A minibinder against a bacterial DUF2993 domain-containing protein

The starting design is a 64-residue minibinder that lays one helix and one strand against its target, a bacterial DUF2993 domain-containing protein.

Target sequence: MSTHAVPIETCDIRLTGLVLPMGLRVESVTVTGQSLTAMDASPWIRMTDPAELVVTVDVEDIAEFLEKKGPGGLSRFRIETEDGILRVHAVKRILFEVKAVALCRLRIVEGREIHVDLQSVEVAGGASITELVRSQIGEINPLLDVAQLGLPLDMKLLSATPEGGKVVVRGQATAP

Starting design: MKDLLLKLRDELLSLYDRTPDEIEISVKLPGGERIKVTEVIVGNKVTFIFETDDGTEEIEIVLN

Modelled complex:
């Protein structure tokens, strides 16, 4: 069997403005690799070392995603970042407006999924609103599944960090 | 190399039912040559921008 191989010293791939099948908009996905070999047959690429994966999601896009979902009758989502925490503001519309602020951390599950973990809820609604928020987070998770990025690579997520008005996800990519 | 970069784009897109706003692929070859391909999609127009050590070429294709 004869295979044509092309050596590549460095390769940088960037996708911008990607909307996942679930509806979440990803600002960018970057893959940075070194010492690769491109093949004219499957597997289409060989790698000596894992490539660096970086996924960036603007919290405004997360808020917009949540607004469309309308979980538990919550609306008017606004999200801020604070030292690894997402501060998620929303209102519940009943006879009057009840405001809630959920403090959330992000957790990587099996190197593949990003889950939202509720830390606390700041609201005048007490336990019933807290349980509503917890239930709705369960329905939303996973926030992101690495398989939805659509790269022809095996990917492993290592961290997901709220910072600077964004969620910065870092990981590794290898040839399948 | 142009064919290789387009193949990489095709492989990336084969897994989506949607196209990102922009795809950028940059490579450096062992001989020192650098190639950058940018694909920008706006409506029914696709613009390819090829950047090499010799210069930049832009190709626009209108999709039917």
């Amino acid at each position: 069997m004869s295979t044509h191989a092309v050596p590549i010293e460095t390769c940088d791939i960037r996708l911008t403005g990607l909307v996942l099948p679930m509806g979440l908009r990803v600002e960018s996905v970057t893959v940075t690799g070194q010492s690769l070999t491109a093949m004219d047959a499957s597997p289409w690429i060989r790698m000596t070392d894992p490539a660096e994966l970086v996924v960036t999601v603007d919290v405004e896009d997360i808020a917009e995603f949540l607004e469309k979902k309308g979980p538990g009758g919550l609306s008017r989502f606004r999200i801020e970042t604070e030292d690894g925490i997402l501060r998620v503001h929303a209102v519940k519309r009943i006879l009057f407006e009840v405001k809630a602020v959920a403090l959330c951390r992000l957790r990587i599950v099996e190197g593949r999924e990003i889950h939202v973990d509720l830390q606390s809820v700041e609201v005048a609604g007490g336990a019933s609103i807290t349980e509503l928020v917890r239930s709705q987070i369960g329905e939303i998770n996973p926030l992101l599944d690495v398989a939805q990025l659509g790269l022809p690579l095996d990917m492993k997520l290592l961290s997901a960090t709220p910072e600077g008005g964004k969620v910065v996800v870092r990981g590794q990519a290898t040839a399948p | 190399m142009k064919d290789l970069l387009l193949k990489l784009r095709d492989e990336l897109l084969s897994l989506y039912d949607r196209t990102p706003d922009e795809i950028e692929i940059s490579v450096k070859l062992p001989g020192g040559e650098r190639i950058k391909v940018t694909e920008v999609i706006v409506g029914n127009k696709v613009t390819f921008i090829f950047e090499t050590d010799d210069g930049t070429e832009e190709i626009e294709i209108v999709l039917n």

The binder's first strand pairs with the target's backbone between E9 and G17, with binder I23, I25 and V27 resting on target L15, I13 and I8, respectively. The binder's helix runs from target A38 and W44 to the patch around target L149 to P152. All structures and binding effects here are computed, and experiments would be needed to confirm them. Mutations always refer to the binder, and each variant is compared with the baseline, the best design so far.

The variant with Y16E and P20V ranks lower. Binder Y16 lies against target L18, L149 and G150 and hydrogen bonds to the L149 backbone, whereas glutamate finds no stable partner. Valine at 20 only grazes target L18, where proline sits snugly. Either loss could contribute.

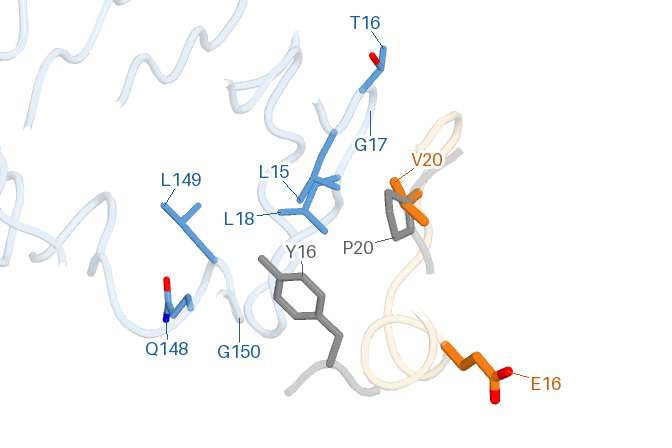
P20V and Y16E near target L18, L149 and G150, with old side chains in gray, new ones in orange and target residues in blue. The close-ups each come from a single predicted structure, whose polar contacts are dashed; the text follows the consensus of the predictions, so the two can differ.

Together, L12Y, L15H and V27M leave predicted binding about the same. Tyrosine keeps target L151 and trades P152 for G150, while histidine gives up most of leucine's contact with that patch. Methionine keeps target I8 and also reaches C11, so gains and losses may cancel.

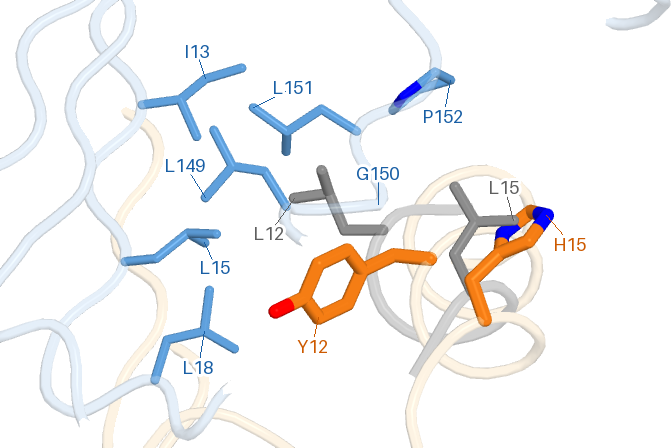
L12Y and L15H beside target G150, L151 and P152.

I23T with K28T also ranks level with the baseline. Threonine at 23 still touches target L15. At 28, the backbone pairing with target E9 and T10 survives, and a hydrogen bond to T10 replaces side-chain contact with E9.

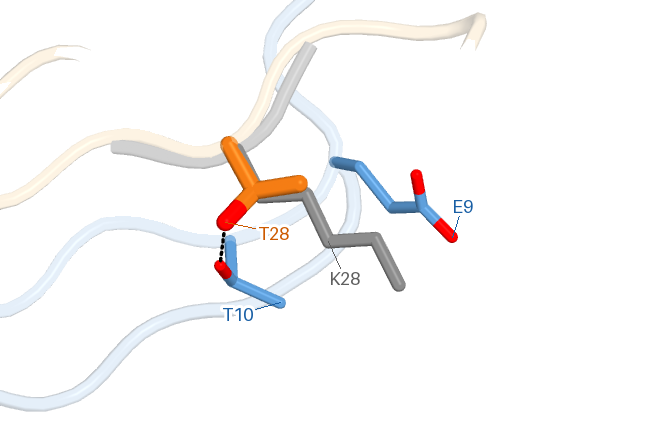
K28T beside target E9 and T10.

Combining L8H and Y16I makes little predicted difference. Histidine retains target W44 and adds D40 and A41, while isoleucine loses the tyrosine's contacts. Either the tyrosine is dispensable or gains along the helix offset its loss.

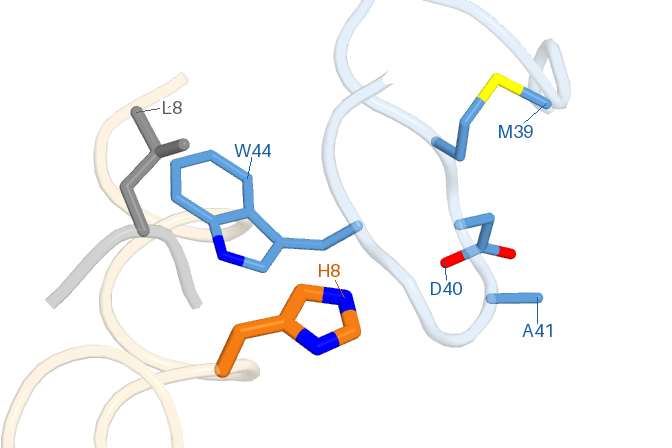
L8H near target D40, A41 and W44, with the old binder laid onto the new pose.

M1F, K7A and L29I give a poorer predicted binder. All three positions only skim the target before and after: binder 1 near V6, binder 7 near M39 and then W44, and binder 29 near P7 and E9. The contacts do not explain the drop.

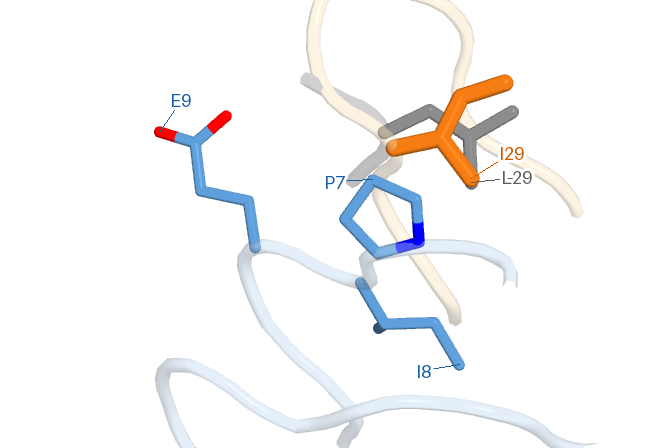
L29I near target P7, I8 and E9.

The pair I25E and P30R ranks far lower, and the complex can no longer be modelled reliably. In the baseline, binder I25 rests on target I13 and binder P30 on target P7. Burying a charge against I13 is a plausible cost, though the loss of proline may matter too.

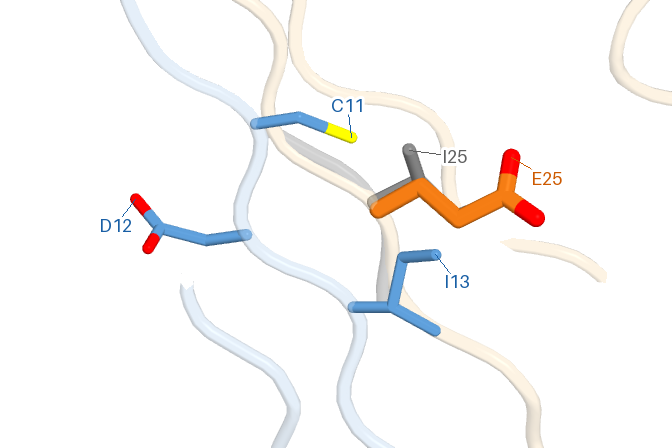
I25E beside target C11, D12 and I13.

L4I with E24D is expected to hurt. Isoleucine spreads beyond leucine's partner, target A38, to H4 through V6, M39 and D40, and aspartate preserves the backbone bond to target R14. Broader contact brings no predicted benefit here, and the cause of the decline is unclear.

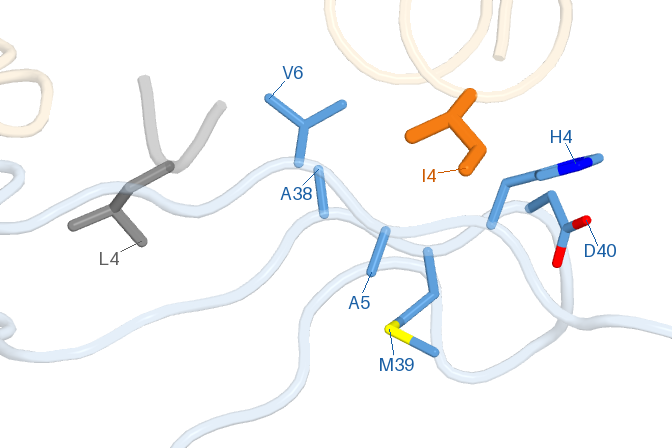
L4I near target V6, A38 and D40, with the old binder laid onto the new pose.

K7N alone leaves the ranking essentially unchanged. Lysine only brushes target M39 and asparagine has no lasting contact, so this side chain seems to contribute little in this baseline.

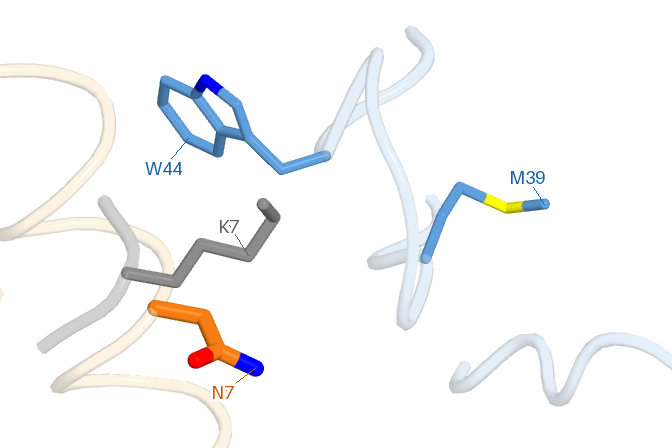
K7N near target M39 and W44.

L4A and E22N yield a much poorer predicted binder, with no dependable model of the complex. Alanine removes most of the side chain that meets target A38. Binder E22 pairs with target T16 through backbone atoms that asparagine also has, which makes position 4 the likelier, though unproven, cause.

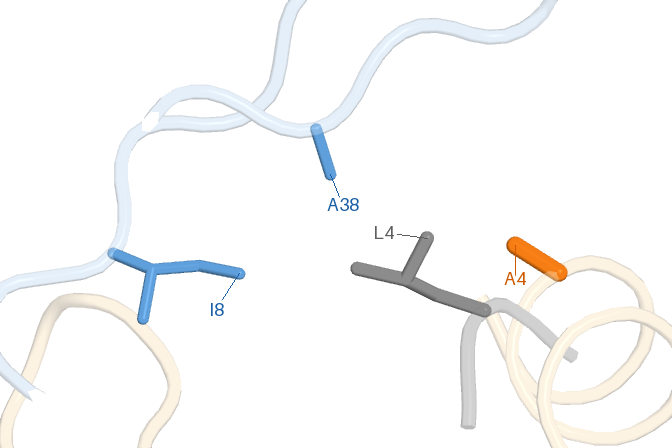
L4A near target I8 and A38, with the variant laid onto the earlier design's pose.

L15R with T19K is expected to help, and both enter the baseline. Leucine at 15 contacts target G150 and L151, while arginine reaches P152, presumably using its long aliphatic stem. Lysine at 19 grazes target G17, where threonine has no steady partner. Binder M1 also picks up target I8, and the source of the gain remains uncertain.

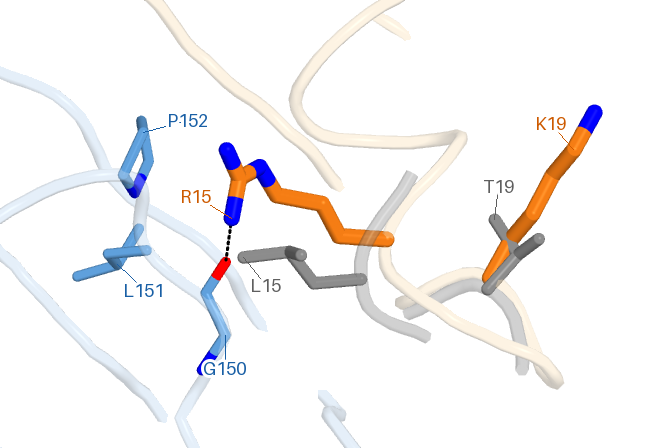
L15R and T19K, with target G150, L151 and P152.

On its own, D21K ranks lower. Aspartate forms a salt bridge with target R25, whereas lysine puts a positive charge beside that arginine. The backbone bond to target G17 also goes, though the one to T16 stays. Exchanging attraction for repulsion probably accounts for the result.

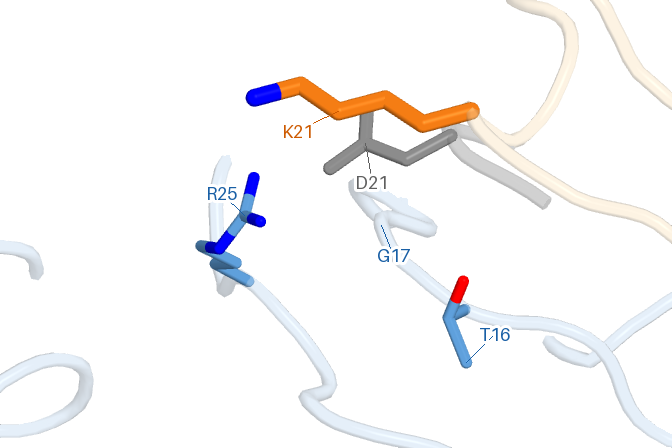
D21K beside target T16, G17 and R25.

L4W, E11D and Y16N make a better predicted binder, and all three are carried forward. Leucine at 4 touches target V6 and D40 in the baseline; tryptophan instead lies against I8, A38 and W44 and hydrogen bonds to the backbone of M39 and W44. Aspartate at 11 keeps glutamate's contact with target W44 and adds a hydrogen bond to it. Asparagine at 16 retains only target L18. The large indole, offering both nonpolar surface and a hydrogen-bond donor, is an appealing explanation, but its effect is not isolated.

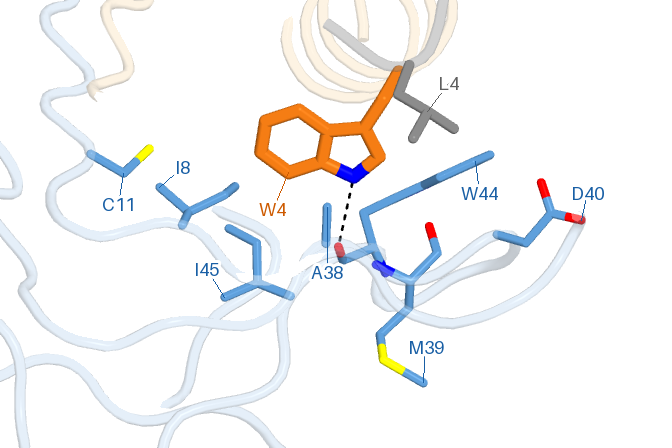
L4W among target I8, A38, M39 and W44.

With W4S, K7A and K28L, the design ranks far lower. Serine keeps a hydrogen bond to the target M39 backbone but loses the packing against I8, A38 and W44. Alanine at 7 still touches target W44, and leucine at 28 preserves lysine's contacts with target E9 and T10. The loss of bulk at 4 is the leading suspect.

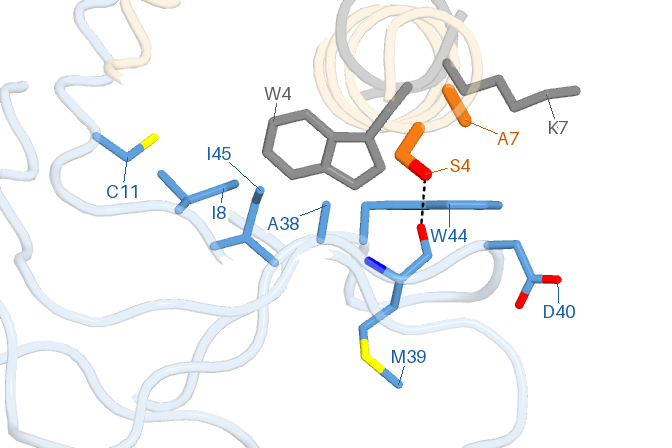
W4S and K7A near target I8, A38, M39 and W44.

The combination of L8F, L12F and R15M is expected to hurt. Phenylalanine at 8 adds target I13 to W44 and I45, phenylalanine at 12 keeps target L151 and P152, and methionine loses arginine's contact with target G150. Binder M1, N16 and D21 also shed contacts, so the two rings may be crowding the interface.

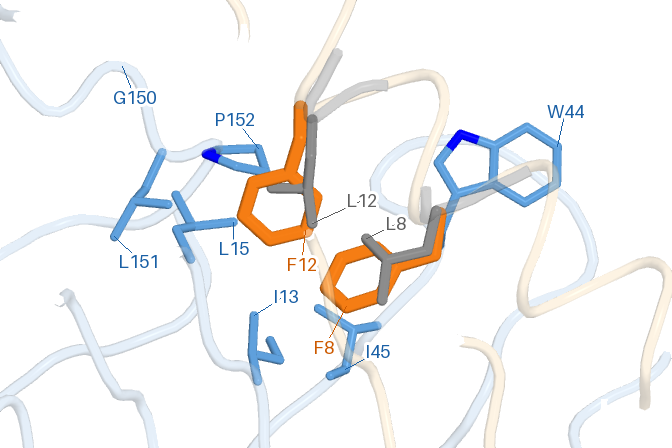
L12F and L8F near target I13, W44, I45, L151 and P152.

R15M, R18K and P30L produce a far poorer predicted binder. Methionine holds target G150 but releases L151 and P152, and lysine at 18 keeps target V19. Leucine at 30 stays on target P7 and adds a backbone bond to it. Binder W4 loses its hydrogen bonds, suggesting a disturbance beyond the mutated sites that cannot be assigned to one mutation.

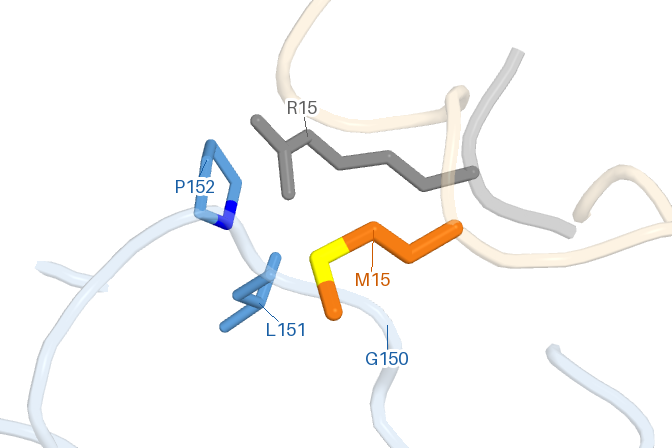
R15M beside target G150, L151 and P152.

L12I alone ranks higher and becomes the baseline. Isoleucine keeps leucine's contacts with target L151 and P152 and also reaches target I13 and L15. Since the two side chains are the same size, the gain likely comes from shape, with the branch near the backbone fitting between the target's strand and loop.

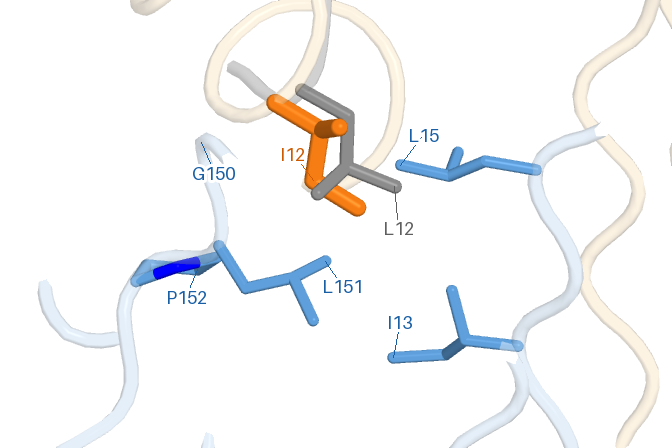
L12I among target I13, L15, L151 and P152.

This last variant is the best overall. It carries L4W, E11D, L12I, L15R, Y16N and T19K, ranks far above the start, and has a confidently predicted interface.

Final design: MKDWLLKLRDDILSRNDRKPDEIEISVKLPGGERIKVTEVIVGNKVTFIFETDDGTEEIEIVLN

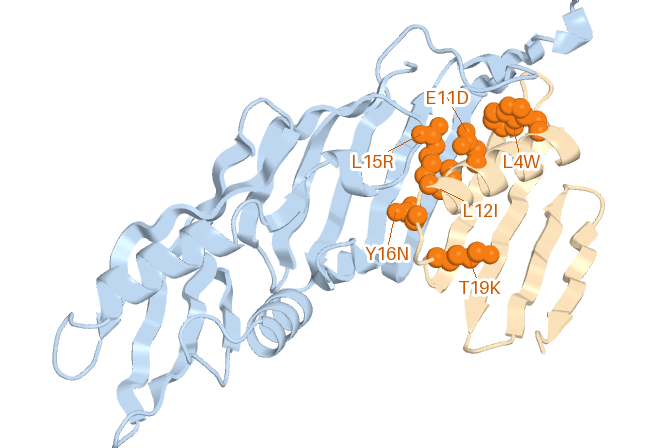
The whole final complex, with the target in pale blue, the binder in pale orange and side chains that differ from the start as orange spheres.

The predictions favor a binder that pairs its strand with target E9 to G17 and covers the adjacent nonpolar surface with its helix. The clearest preferences, each from a single mutation, are isoleucine over leucine at binder 12, facing target I13, L15, L151 and P152, and aspartate over lysine at binder 21, facing target R25.

Evidence from combined mutations favors tryptophan at binder 4, against target I8, A38 and W44, with L8 and D11 also meeting W44. It supports arginine at binder 15 by target P152, a nonpolar residue at 25 over target I13, and proline at 30 on target P7. Binder positions 16, 23 and 27 appear more tolerant. The predictions argue against a positive charge at 21 and, less certainly, against small residues at 4, paired phenylalanines at 8 and 12, methionine at 15 and a charge at 25.